Designing a minibinder against a retrotransposon gag domain-containing protein

The target was a retrotransposon gag domain-containing protein from the NPAAA clade.

Target sequence: MKLDVPRFDGADLDDWLFRIEAYFDYYGTPPDTRLQIVSFHLEGRAGAWFQWAKRNDLFFNWPSFITAVKHRFDPNVYEDYEGNLSKLT

Starting binder sequence: MDEAIIKLEEIIKKQIKDPDNRKHFQRNLNNLKKIDESDPSAAIDKAQMLQVLIETLKIVKAQQ

In silico complex, binder last:
């Protein structure tokens, strides 16, 4: 059975994350090819954001992409960089 | 914002062991520095870039 790659346009990030992870798990997709596959399946605001984020080096592998896309499209992510920075040092 | 950038540059240079990762983070930080905050939408973009950079650095440090 051949599954289609789930597309993402900026809506319903949690649903898309569940579906894209299930897709990659089903096919055993290596982490280093996941970004290439996803890059062709982001549309609308997500596609525009992806091009901007890539130009600015926001991510470089699958885990860092997941971090970046959550910060952009998850309405529940709280942003407090001063607190996070202090934990990093 | 300027204090955070100074701290992040020190972390990138002193605490990130892999040279390819250091180059990536330095490029990201350099892109962040170029953003002119006088434009409100650019200021929002800069804040997002900063949050992602910090979180990504946490992940990479934990793995090395």
């Amino acid at each position: 059975m051949k599954l289609d790659v789930p597309r993402f346009d900026g809506a319903d990030l949690d649903d898309w994350l569940f579906r894209i992870e299930a897709y990659f798990d089903y096919y055993g997709t290596p982490p280093d090819t996941r970004l290439q596959i996803v890059s062709f399946h982001l549309e609308g605001r997500a596609g525009a954001w992806f091009q901007w984020a890539k130009r600015n080096d926001l991510f470089f592998n699958w885990p860092s992409f997941i971090t970046a896309v959550k910060h952009r499209f998850d309405p529940n992510v709280y942003e407090d960089y001063e607190g996070n920075l202090s934990k990093l040092t | 914002m300027d204090e955070a950038i100074i701290k992040l540059e020190e972390i990138i240079k002193k605490q990130i062991k892999d040279p390819d990762n250091r180059k990536h983070f330095q490029r990201n930080l350099n892109n962040l520095k170029k953003i002119d905050e006088s434009d409100p939408s650019a200021a929002i973009d800069k804040a997002q870039m900063l949050q992602v950079l910090i979180e990504t650095l946490k992940i990479v440090k934990a793995q090395q």

All structures and effects on binding described here were computed predictions, best read as plausible guesses rather than measurements.

The first variant combined N28K+I54M. Binder N28, in helix 2, had hydrogen-bonded to the backbone of target N56 and touched D57, while binder I54, in helix 3, had rested against target Y81, N84 and L85. In this variant, predicted recognition of the target was poorer than with the starting design. No reliable binding arrangement emerged, and neither change could be blamed separately.

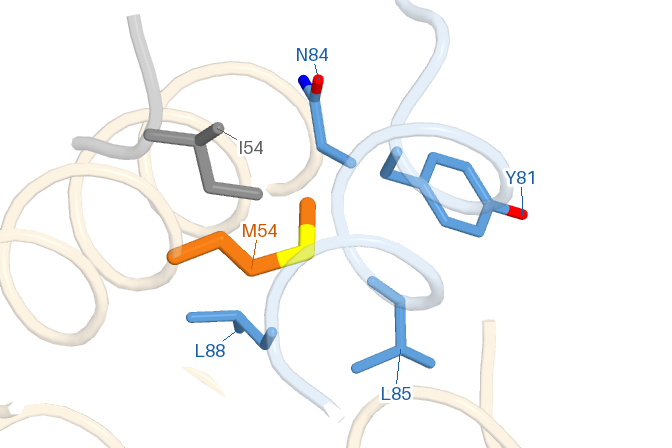
I54M beside target Y81, N84, L85 and L88, with the old side chain in gray, the new one in orange and target residues in blue. Each close-up shows one of several predicted models, with close polar atoms joined by dashes; the discussion ignores those that don't recur across predictions.

Q48L replaced a helix 3 glutamine that lay against target R72. The prediction flagged a possible loss of affinity, so the starting design stayed. The binder could not be placed with confidence, which left no contacts to explain the loss.

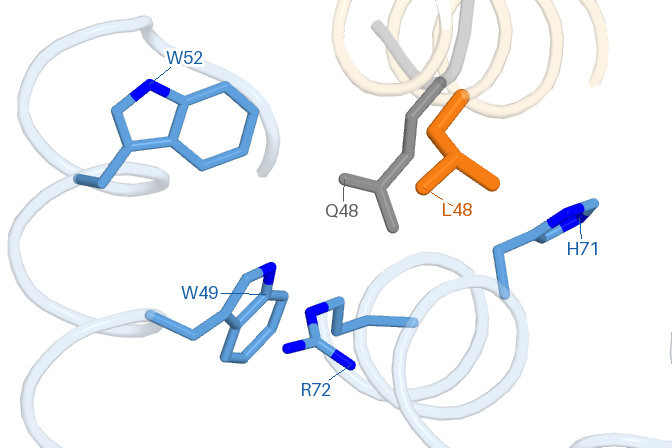
Q48L with target W49, W52, H71 and R72.

N28F put an aromatic ring in place of the asparagine that contacted target N56 and D57. With this change, affinity was expected to rise sharply, and the variant became the best design so far. F28 gave up the backbone hydrogen bond but packed against target D57 and L58. Elsewhere, binder Q51 gained a hydrogen bond to the backbone of target E79, and binder V52 lost contact with target L58. Covering that hydrophobic leucine with a ring was probably worth more than the asparagine's polar contact.

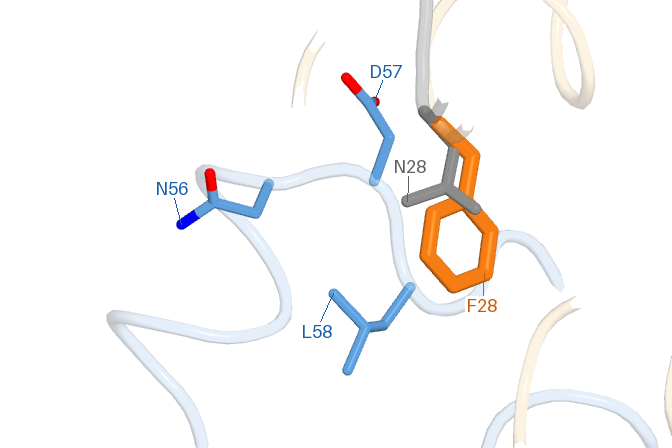
N28F with target N56, D57 and L58.

With F28 carried forward, R27Q removed the charge from a helix 2 residue that formed a salt bridge with target D57. Modelled binding was severely impaired, and the change was dropped. Q27 only grazed the aspartate, suggesting that a shorter, neutral side chain could not replace arginine's reach and charge.

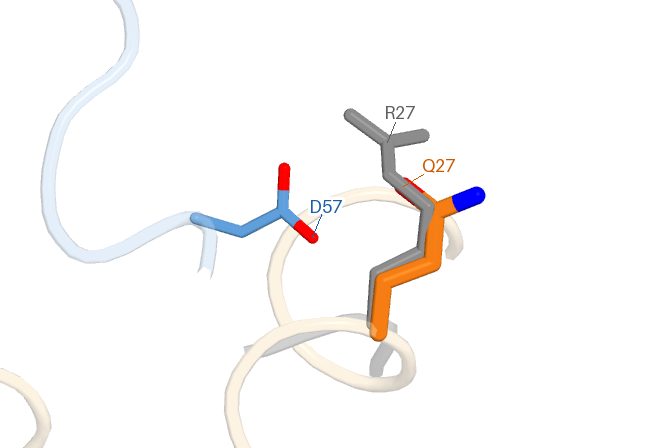
R27Q beside target D57.

Next came H24Y+Q48L. Binder H24 had hydrogen-bonded to the backbone of target D57 and touched D57 and F60, while binder Q48 lay against target R72. Predicted recognition was far poorer than for the best design so far. No dependable complex was found. Since Q48L had already fared poorly alone, this said little about the tyrosine.

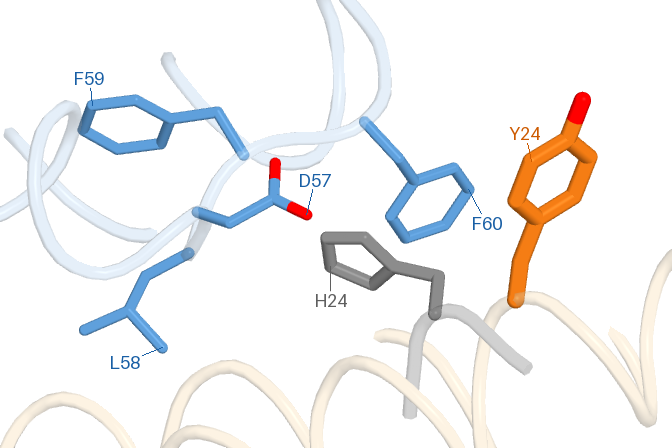
H24Y with target D57, L58, F59 and F60.

M49K exchanged a helix 3 methionine, nestled among target W52, N56 and L58, for lysine. It was flagged for a large predicted loss of affinity. The binder no longer had a well-defined position, plausibly because a charged amine was costly to bury beside tryptophan and leucine.

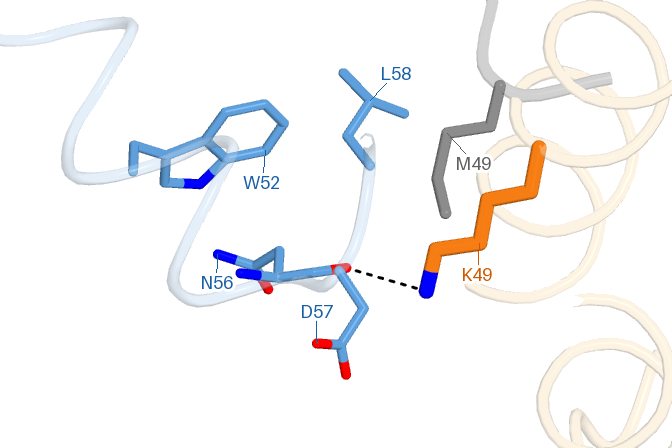
M49K with target W52, N56, D57 and L58.

I59L altered a residue near the end of helix 3 that only brushed target T67. A binder carrying it was expected to gain affinity, and it joined N28F in the best design so far. L59 lightly touched target P63 and T67, while binder E55 traded its contact with target T67 for a hydrogen bond to N84. The benefit may have come from this local rearrangement, since the leucine's own contacts were slight.

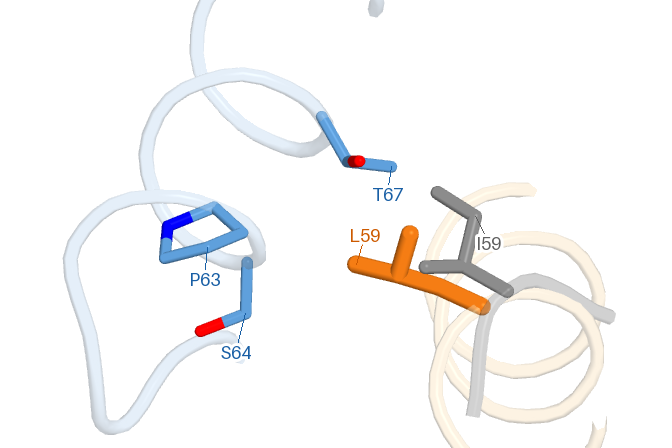
I59L with target P63, S64 and T67.

M49L substituted leucine for the methionine that met target W52, N56 and L58. The computed result was greatly impaired binding, so M49 stayed. Again there was no trustworthy arrangement to inspect. Taken with M49K, this suggested that the site needed both a nonpolar surface and a flexible, unbranched shape. Lysine offered the shape and leucine the hydrophobicity, but methionine had both.

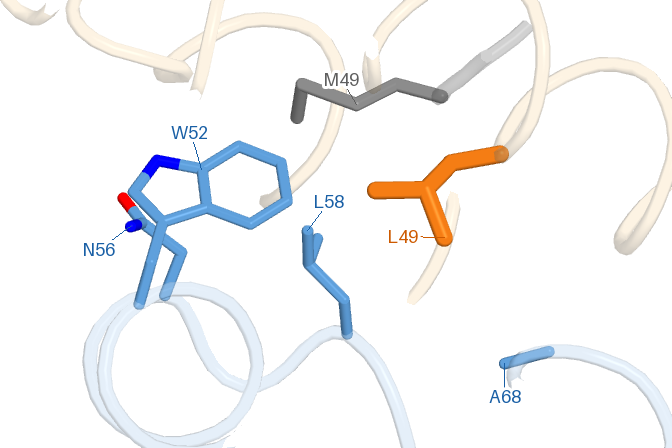
M49L with target W52, N56, L58 and A68.

I44A+Q48E shortened binder I44, which had no stable target contact, and put a negative charge on the position facing target R72. Predicted recognition was better, and both changes entered the best design so far. E48 formed a salt bridge with target R72, hydrogen-bonded to W49 and packed against W52, while binder V52 regained contact with target L58. A44 still had no lasting contact. A carboxylate suits an arginine and a tryptophan's ring NH, making E48 a plausible source of the gain, but the two changes were not separated.

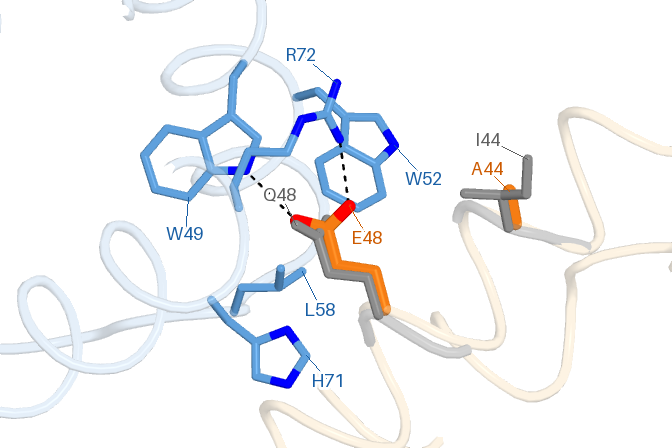
Q48E and I44A with target W49, W52, L58, H71 and R72.

K58R swapped one positive side chain for another where the binder leaned on target L88. The prediction indicated little or no effect on affinity, and K58 was kept. R58 touched the same leucine, which probably explained the tolerance. Meanwhile, binder E55 switched from target N84 back to T67, and binder L59 lost contact with target P63.

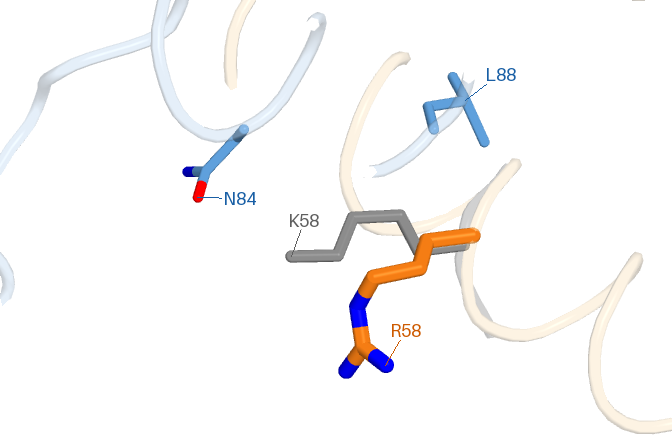
K58R with target N84 and L88.

R27Y placed tyrosine where the binder's arginine paired with target D57. With this change, affinity was expected to fall steeply. Y27 scarcely met the aspartate, and a new contact between binder M1 and target Y81 did not compensate. Two quite different neutral replacements had now fared badly, strengthening the inference that the salt bridge mattered.

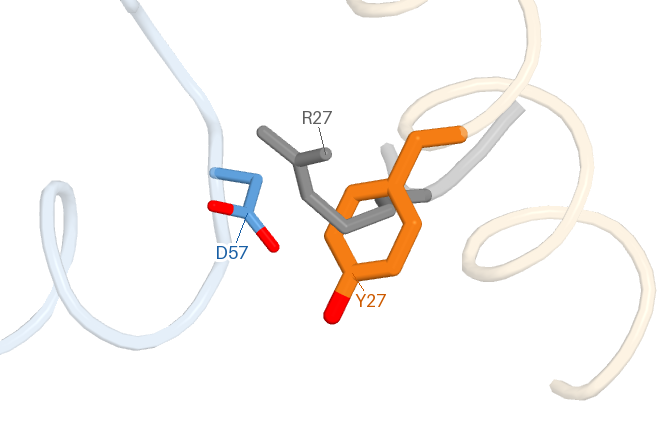
R27Y beside target D57.

D45N+E48A neutralized two acidic residues on helix 3. Binder D45 had touched target W52, and binder E48 had engaged target W49, W52 and R72. Modelled binding was strongly impaired. Neither new residue held a stable target contact, although binder M1 reached target Y81 and binder K58 hydrogen-bonded to target N84. Letting go of the tryptophan and arginine patch was the likely cause, with each change's share unresolved.

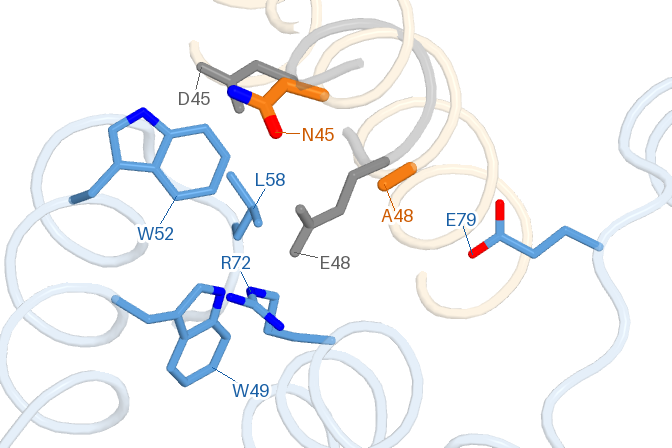
E48A and D45N with target W49, W52, L58, R72 and E79.

E48L+I54V replaced that same glutamate with leucine and trimmed the isoleucine resting on target Y81, N84 and L85. Predicted recognition was essentially intact, and the best design so far stayed unchanged. L48 lost the polar bonds but lay against target W52, H71 and R72, while binder V54 kept only target N84 and L85. Among other shifts, binder K7 reached target T89, and binder Q15 hydrogen-bonded to the backbone of target L88. New contacts may have offset the lost ones. Given the earlier Q48L result, tolerance of leucine here apparently depended on the rest of the binder.

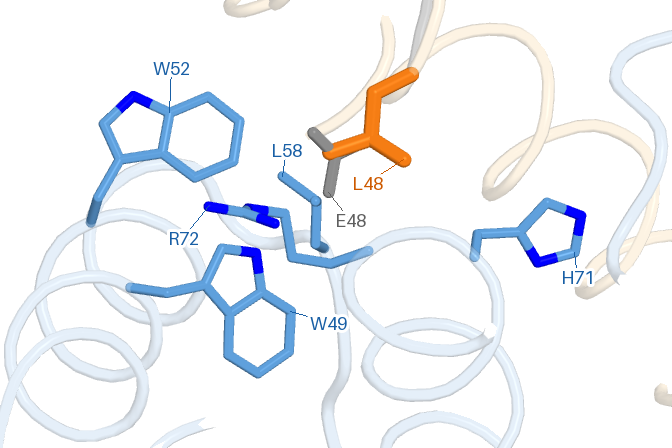
E48L with target W49, W52, L58, H71 and R72.

F25W+L59W enlarged two binder residues that touched target F60 and P63, respectively. The pair was flagged for a large predicted drop in affinity. W25 spread over target L58, F60 and S64, binder W59 still met target P63, and binder D20 and D45 gained interactions too. However, binder R27 lost its salt bridge to target D57, and binder N31 lost its hold on target N56. The added bulk may have displaced helix 2, showing how extra contacts can come at the expense of more valuable ones.

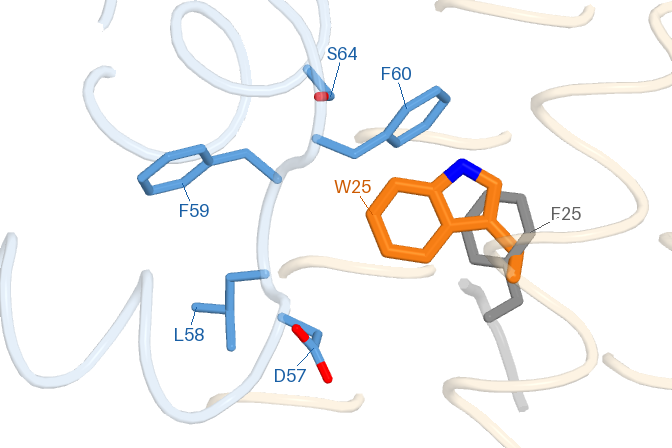
F25W with target D57, L58, F59, F60 and S64.

F28N restored the starting asparagine in place of the ring lying against target D57 and L58. A binder carrying it was expected to lose affinity, so F28 remained. N28 hydrogen-bonded to the backbones of target N56 and D57 but no longer reached L58. Binder T56 gained contact with target F60, and binder N31 stopped packing against target N56. The reversal supported the idea that nonpolar coverage counted for more here than hydrogen bonds, for which water competes.

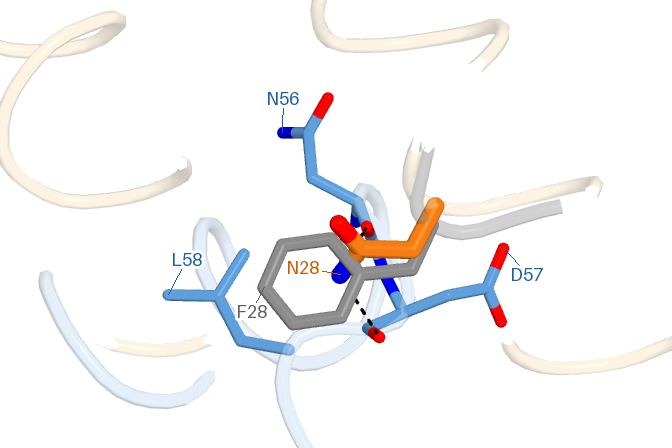
F28N with target N56, D57 and L58.

D45E lengthened the binder's acidic side chain beside target W52. Computed binding was about unaltered, and D45 was retained. E45 touched the same tryptophan, and binder H24 gained a contact with target F59. The position seemed to have room for either acid.

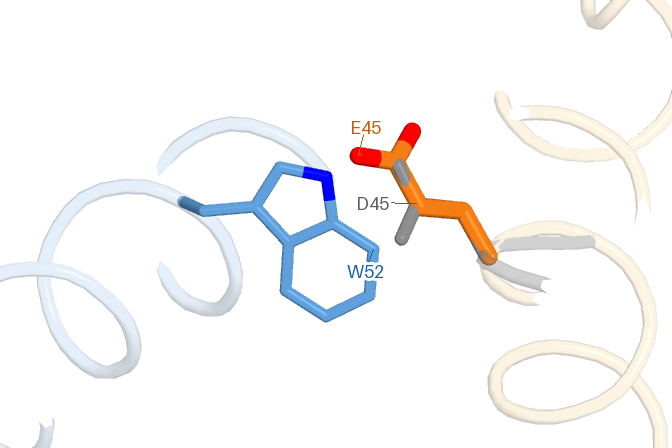
D45E beside target W52.

The best design overall carried N28F+I44A+Q48E+I59L. It was predicted to bind far better than the starting design, with a confidently modelled interface.

Final binder sequence: MDEAIIKLEEIIKKQIKDPDNRKHFQRFLNNLKKIDESDPSAAADKAEMLQVLIETLKLVKAQQ

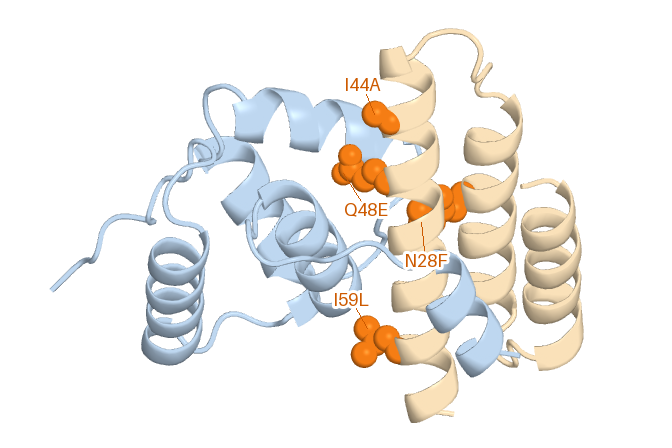
The whole final complex, with the target in pale blue, the binder in pale orange and the side chains that differ from the start as orange spheres.

On binder helix 2, the predictions favored a combined charged and nonpolar grip on target N56, D57 and L58. Arginine at 27 supplied the salt bridge, phenylalanine at 28 covered the leucine, and asparagine at 31 added hydrogen bonds. On helix 3, they favored methionine at 49 against target W52 and L58, and a residue at 48 able to reach target W52 and R72. Glutamate served there in the best design, while leucine was tolerated in only one setting. Either acid suited binder position 45, leucine was preferred to isoleucine at 59, and lysine or arginine served at 58. Binder L8, I11, L50, I54 and L57 formed a hydrophobic face against target Y81, L85 and L88, although most of these were never varied.

The predictions argued against neutral replacements at binder position 27, lysine or leucine at 49, stripping the contacts from 45 and 48 together, and placing tryptophans at both 25 and 59.